Substitutions in a nanobody against a bacterial CoA protein activase

The target is a bacterial CoA protein activase: MTDKVFQESLQKIENSDPKDFPKIKKEILKRFSEIKFEKKEVPKVGLIGEIYTVCDPTVNFEIEKKLGNMGIEVHREMSLSYHLKKKIFFTDFFIQRKIKPYLESTVGGHGRDAIYEMLKYIKKGFDGIIHLLPAMCMPEVTVRPILEKLHLESGIPFLSISIDEEVAEAGVNTRIEAFVDVVKNYYKNKHLKK

The starting nanobody, numbered sequentially along its chain, is: QVQLQESGGGLVQAGGSLRLSCAASGSISRAYYMGWYRQAPGKEREFVAAITSSGRTNYADSVKGRFTISRDNAKNTVYLQMNSLKPEDTAVYYCAVNPVTISGEDYWGQGTQVTVSS

The predicted pose of the binder on its target:
Amino acid sequence: MTDKVFQESLQKIENSDPKDFPKIKKEILKRFSEIKFEKKEVPKVGLIGEIYTVCDPTVNFEIEKKLGNMGIEVHREMSLSYHLKKKIFFTDFFIQRKIKPYLESTVGGHGRDAIYEMLKYIKKGFDGIIHLLPAMCMPEVTVRPILEKLHLESGIPFLSISIDEEVAEAGVNTRIEAFVDVVKNYYKNKHLKK
Amino acid sequence: QVQLQESGGGLVQAGGSLRLSCAASGSISRAYYMGWYRQAPGKEREFVAAITSSGRTNYADSVKGRFTISRDNAKNTVYLQMNSLKPEDTAVYYCAVNPVTISGEDYWGQGTQVTVSS
């Protein structure tokens, strides 16, 4: 349902005069608002890592769609949030002292974003974290041990995937599917405390 | 520590079949991910097949329809039934197991040689 509306909306934009984009935007937003859905309490997973790998569905094998189809609510930061965090990271360390216990030395700004985002998702009570990076991305490889420490301290399910190391989409899919099993077990155990 | 015991490799004629086994033991309550990779001489290790504890399977395109992965959750053992083998399937086959609590690090077996003669 949602996928069909999305594809039809893309086609409508491609076939339109740019002058009509404000009108087309309203029509598309209205069509999405008319989609009926069931309200469900579902596990929440944060998607963190290298911005192109996280945000580009061609690069990450449509991971958000796959997680959603398996009953997972997926969250990630947009580029505006990344830009704001990057500015704060480089210009005022006193404001960012909350992450200092986990990051004693400067890594690339992208690496600090992953730590901050994971801490945020842990605080919000998320049920899992997926860390995506291309192979040979030194900032993300460098912060992986810190993210692992956060996982061990909080108990939140954590999966780190180097996309280029998983040469086939099928291998990546299986790791994601296995991780969803872990997340669902974690979620159930958390909600059995009645 | 997790220990992996692979078996079932060997020499086979083209068109033949082999069944690989990999048993995981040690400090592991359940392996949520079990899979097979292979590495031919001079090539990078490549994905072959994998299965989750819930039974979902995925295959590389080069082996779909010929290979079948299965598992016994009680024994933490994964199997790879390889049918209609081709010389191109010649490689060292590695078992990989992930207990899923972890930052992406797999436990790997020592590998078993599969050689398909033409």
């Amino acid at each position: 349902m949602t996928d069909k509306v999305f594809q039809e909306s893309l086609q409508k934009i491609e076939n339109s005069d740019p002058k009509d984009f404000p009108k087309i935007k309203k029509e598309i937003l209205k069509r999405f608002s008319e989609i009926k859905f069931e309200k469900k309490e579902v596990p929440k997973v944060g998607l963190i890592g290298e911005i192109y790998t996280v945000c580009d569905p061609t690069v990450n094998f449509e991971i958000e769609k796959k997680l959603g189809n398996m009953g997972i609510e997926v969250h990630r930061e947009m580029s505006l949030s990344y830009h704001l965090k990057k500015k704060i990271f480089f210009t005022d360390f006193f404001i960012q002292r909350k992450i200092k216990p986990y990051l004693e030395s400067t890594v690339g700004g992208h690496g600090r974003d992953a730590i901050y985002e994971m801490l945020k998702y842990i605080k919000k009570g998320f049920d899992g974290i997926i860390h995506l990076l291309p192979a040979m991305c030194m900032p993300e490889v460098t912060v992986r041990p810190i993210l692992e420490k956060l996982h061990l301290e909080s108990g939140i399910p954590f999966l780190s995937i180097s996309i280029d190391e998983e040469v086939a989409e099928a291998g990546v899919n299986t790791r994601i599917e296995a991780f969803v099993d872990v997340v669902k077990n974690y979620y159930k155990n958390k909600h059995l405390k009645k | 520590q997790v220990q992996l015991q692979e078996s079932g490799g060997g020499l086979v004629q083209a068109g033949g079949s082999l069944r690989l086994s990999c048993a995981a033991s040690g400090s592991i309550s359940r392996a949520y991910y079990m899979g097979w990779y292979r590495q031919a001489p001079g090539k990078e290790r490549e994905f072959v097949a994998a299965i989750t504890s819930s039974g979902r399977t995925n295959y590389a395109d080069s082996v779909k329809g010929r290979f079948t992965i299965s598992r016994d959750n009680a024994k933490n053992t994964v199997y790879l039934q390889m049918n209609s083998l081709k010389p191109e399937d010649t490689a060292v086959y590695y078992c990989a197991v992930n207990p899923v609590t972890i930052s992406g690090e797999d436990y790997w077996g020592q590998g078993t040689q599969v050689t398909v003669s033409s």

All structures and changes in binding described here are computed predictions, not measurements.

1. The first round puts glutamine in place of Ala50, a CDR2 residue that rests against the target's Thr174. Our calculations indicate that this strongly disfavors complex formation, so the starting design remains the parent, the design on which the next substitution is made. The variant cannot be placed reliably on the target, possibly because glutamine needs more room than this site offers.

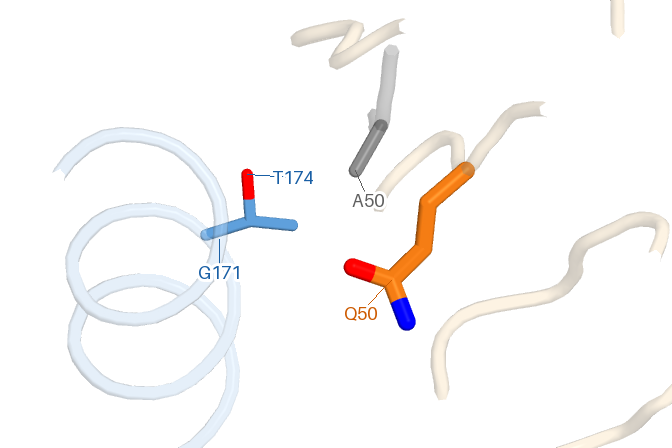
Glutamine (orange) in place of the binder's Ala50 (gray), with target residues Gly171 and Thr174 in blue. These views use one predicted model apiece and draw its polar contacts as dashes; the text follows the consensus of the predictions, so the two can differ.

2. Glycine goes in place of Tyr33, which reaches from CDR1 to the target's Thr174 and Arg175. Predicted binding is weaker, and the parent stays. No dependable bound structure emerges, but removing the aromatic ring probably leaves this patch of the target uncovered.

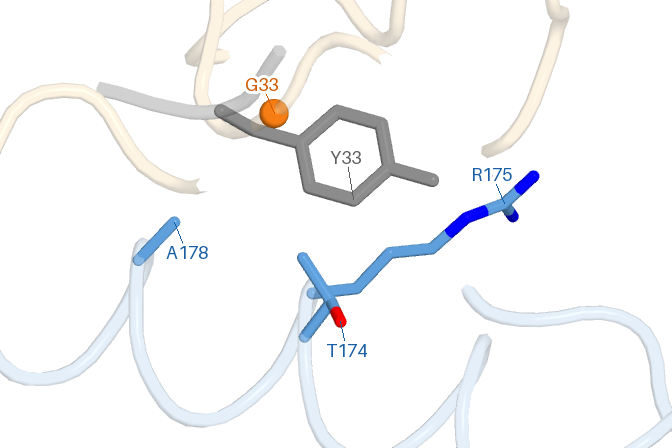
Glycine in place of Tyr33, with the target's Thr174, Arg175 and Ala178.

3. Arginine is tried in place of Ser54, a CDR2 residue hydrogen-bonded to the target's Asp181. With it, the nanobody is expected to grip the target worse, so serine is kept. Arginine could in principle pair with aspartate, but the model settles on no clear arrangement. The long side chain may overshoot a partner that serine reaches comfortably.

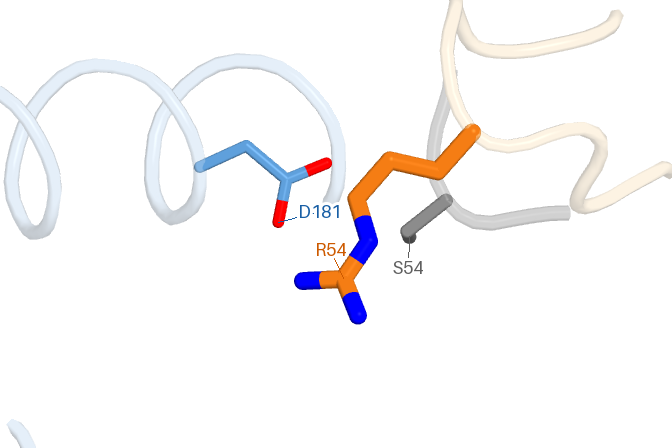
Arginine in place of Ser54, with the target's Asp181.

4. This round puts valine in place of Ala50, next to the target's Thr174. The calculations indicate that complex formation is much less favorable, and the parent is unchanged. The variant's position on the target is uncertain. Since valine is nonpolar like alanine, its branched bulk is the likely difficulty.

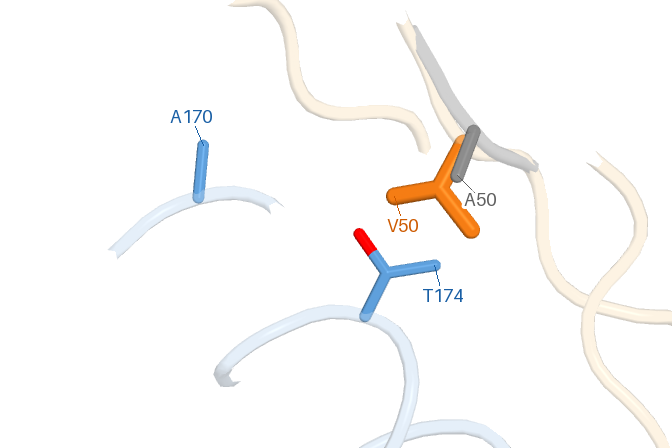
Valine in place of Ala50, overlaid on the parent's pose, with the target's Ala170 and Thr174.

5. In CDR3, leucine goes in place of Asn98, which only grazes the target's Arg175. Predicted binding is stronger, and this variant becomes the parent. Leu98 itself has no consistent contact with the target. Elsewhere, the binder's Arg30 now meets the target's Asp181 and Asn185, and its Tyr33 reaches Ala178. The binder also gives up contacts from Tyr32 to the target's Val182 and from Phe47 to Ala168, along with a backbone hydrogen bond from Thr101 to His151. The benefit therefore seems indirect, perhaps a change in how the loops settle.

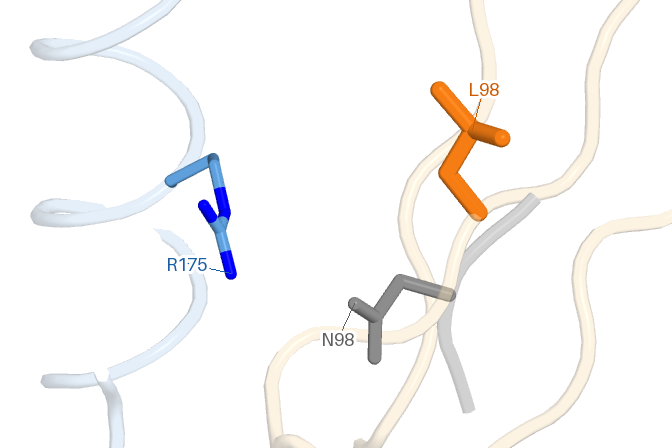
Leucine in place of Asn98, with the target's Arg175.

6. Asparagine is tried in place of Arg30, the CDR1 residue now lying against the target's Asp181 and Asn185. The modelled grip is about the same, and the substitution is not kept. Asn30 only brushes the target's Ala178, Asp181, Val182 and Asn185, which suggests that arginine's charge and contacts bring little net benefit here.

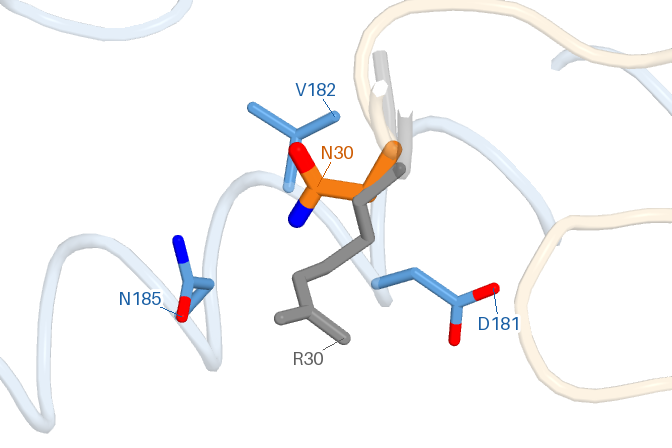
Asparagine in place of Arg30, with the target's Asp181, Val182 and Asn185.

7. Isoleucine goes in place of Thr52, which sits in CDR2 against the target's Glu177 and Ala178. Our calculations indicate that this greatly disfavors complex formation, so threonine stays. No trustworthy complex is obtained. Isoleucine keeps threonine's branching but adds bulk and lacks the hydroxyl, and either difference could spoil the fit.

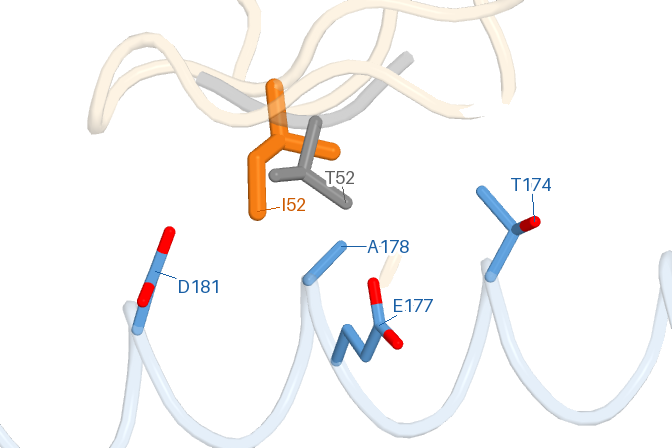
Isoleucine in place of Thr52, with the target's Thr174, Glu177, Ala178 and Asp181.

8. This round puts isoleucine in place of Arg30, which contacts the target's Asp181 and Asn185. Computed binding is stronger, and Ile30 joins Leu98 in the parent. Isoleucine touches the same target residues, and its compact, nonpolar side chain may sit there more easily than flexible arginine or polar asparagine. A close approach between the binder's Glu44 and the target's Glu166, both negative, also disappears. That happens with Asn30 too, so it is unlikely to explain the gain alone.

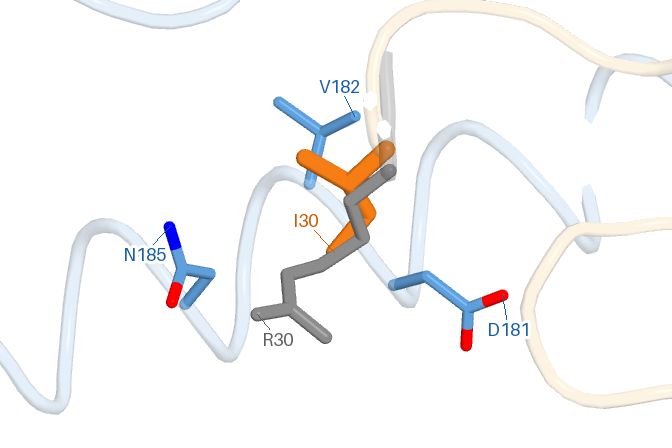
Isoleucine in place of Arg30, with the target's Asp181, Val182 and Asn185.

9. Aspartate is tried in place of Asn58, a CDR2 residue that leans on the target's Ala170 and hydrogen-bonds to Thr174 and Glu177. The nanobody is predicted to grip the target far worse, and the parent stands. The bound arrangement is unresolved, but chemistry offers a likely reason: aspartate lacks the amide's hydrogen-bond donor and brings a negative charge toward the target's Glu177.

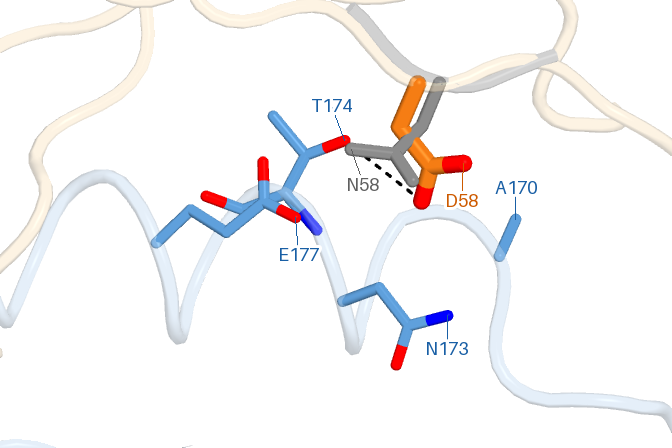
Aspartate in place of Asn58, with the target's Ala170, Asn173, Thr174 and Glu177.

10. In CDR3, glycine goes in place of Ser103, which hydrogen-bonds to the target's His151. The calculations indicate that this is roughly neutral toward complex formation, and serine is retained. Gly103 only skims the target's Glu148, and the binder's Glu44 again approaches the target's Glu166. The serine hydrogen bond appears to be worth little, perhaps because water can replace it.

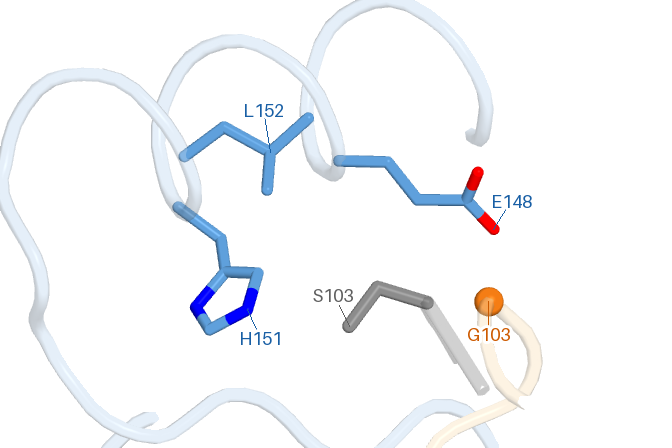
Glycine in place of Ser103, with the target's Glu148, His151 and Leu152.

11. Serine is tried in place of Ala50, whose methyl group meets the target's Thr174. Predicted binding is much weaker, so alanine stays. As with glutamine and valine, no convincing complex forms in the model. Serine adds only a hydroxyl, suggesting a site so snug that even a small addition is costly, especially a polar one that must shed water.

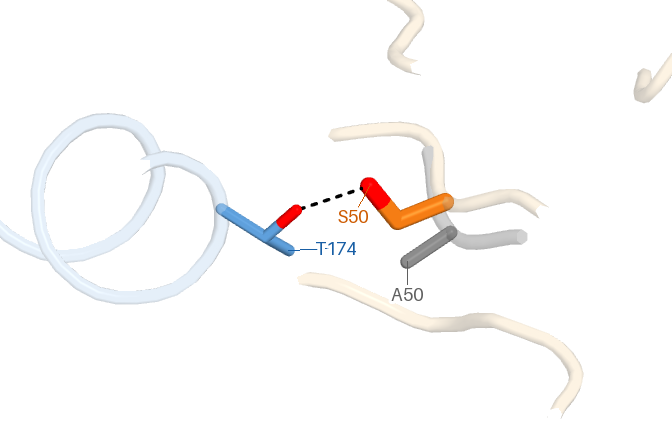
Serine in place of Ala50, with the target's Thr174.

12. This round puts glutamine in place of Tyr33, which now covers the target's Thr174, Arg175 and Ala178. The expected grip is far worse, and tyrosine is kept. The variant has no well-defined placement on the target. Together with the glycine result, this points to a need for tyrosine's broad, rigid ring, which a flexible polar chain cannot imitate.

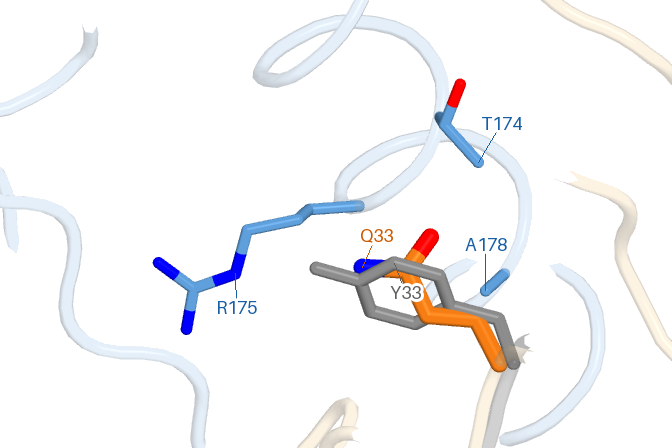
Glutamine in place of Tyr33, with the target's Thr174, Arg175 and Ala178.

13. Glutamine goes in place of Asn58, which touches the target's Ala170 and hydrogen-bonds to Thr174 and Glu177. Our calculations indicate that this strongly disfavors complex formation, and the parent is unchanged. Gln58 lies against the target's Ala170, Asn173, Thr174 and Glu177, keeping the hydrogen bond to Glu177 but losing the one to Thr174. The binder's Arg56 also comes near the target's similarly charged Lys184. Taken with aspartate, this suggests that the site needs an amide at asparagine's exact reach.

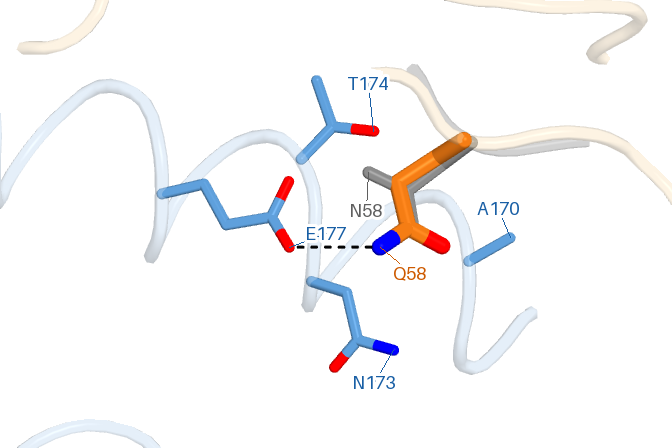
Glutamine in place of Asn58, with the target's Ala170, Asn173, Thr174 and Glu177.

14. Serine is tried in place of Thr52, beside the target's Glu177 and Ala178. Computed binding is much weaker, so threonine remains. The model gives no reliable view of the new contacts. Serine preserves the hydroxyl and isoleucine the branching, yet neither suffices, so the site probably depends on both features in threonine's compact shape.

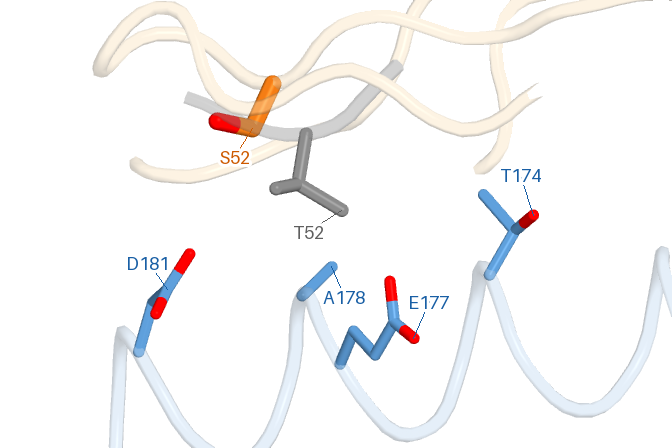
Serine in place of Thr52, with the target's Thr174, Glu177, Ala178 and Asp181.

15. Arginine goes in place of Tyr59, a CDR2 residue in only glancing contact with the target's Ala170. The nanobody is predicted to grip about as well as before, and the parent is kept. Arg59 makes the same faint contact, so this side chain probably lies too far out to matter much.

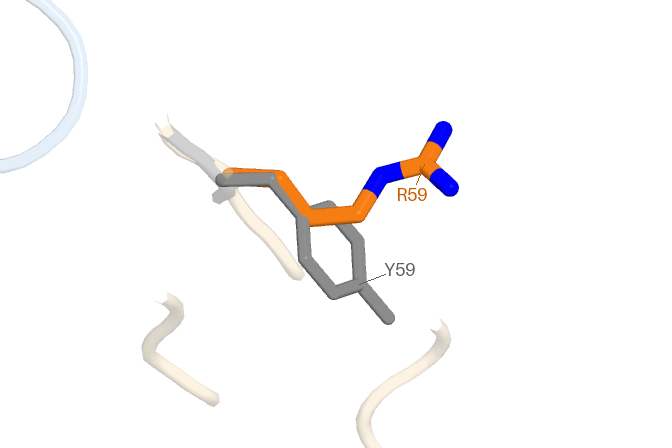
Arginine in place of Tyr59, with no target residue near enough to be drawn.

16. This round puts alanine in place of Val100, a CDR3 residue nestled against the target's Ala178, Phe179 and Val182. The calculations indicate that this favors complex formation, and the substitution is carried forward. Ala100 keeps only the contact with Ala178, but the binder's Thr101 now meets the target's Phe179 and Val182, and its Ile102 reaches His151. The smaller side chain seems to let the rest of the loop settle against the target.

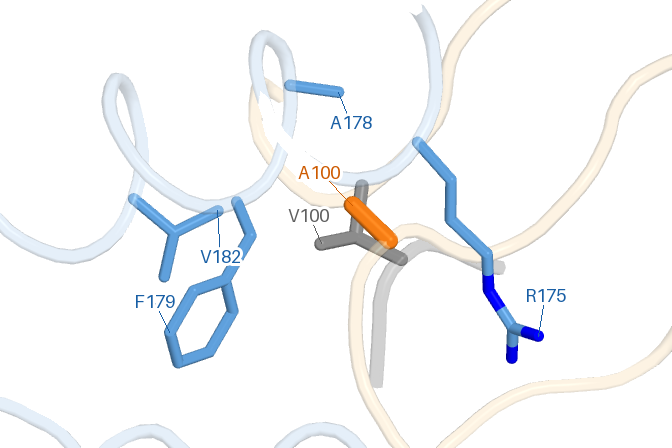
Alanine in place of Val100, with the target's Arg175, Ala178, Phe179 and Val182.

The best design carries Ile30, Leu98 and Ala100. It has a confidently modelled interface and is predicted to bind far better than the starting nanobody. Its sequence is: QVQLQESGGGLVQAGGSLRLSCAASGSISIAYYMGWYRQAPGKEREFVAAITSSGRTNYADSVKGRFTISRDNAKNTVYLQMNSLKPEDTAVYYCAVLPATISGEDYWGQGTQVTVSS

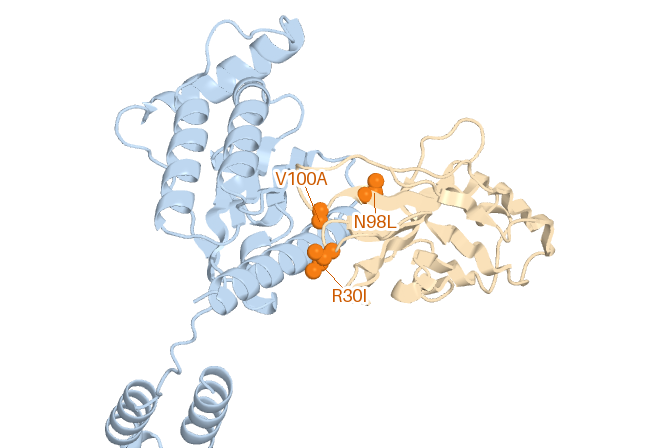
The whole final complex, with the target pale blue, the binder pale orange and the side chains that differ from the start as orange spheres.

The predictions favor a binder that covers the target's helical surface from Ala170 to Val182 with closely fitted side chains. The binder's Tyr33, Ala50, Thr52 and Asn58 appear to carry this interface. Position 33 favors an aromatic ring over the target's Thr174, Arg175 and Ala178, and position 50 a bare methyl group against Thr174. Position 52 favors threonine's combined methyl and hydroxyl, and position 58 a short, neutral amide that hydrogen-bonds to the target's Thr174 and Glu177. At position 54, a small hydroxyl suits the target's Asp181 better than arginine does.

Around that core, the predictions favor isoleucine at binder position 30, leucine at 98 despite its lack of steady contact, and a small residue at 100, which appears to let Thr101 and Ile102 lie against the target. The substitutions tried at 59 and 103 make little predicted difference. The changes to avoid are enlarging Ala50, removing the ring of Tyr33, reshaping Thr52, and charging or lengthening Asn58, where even conservative-looking substitutions are predicted to be costly.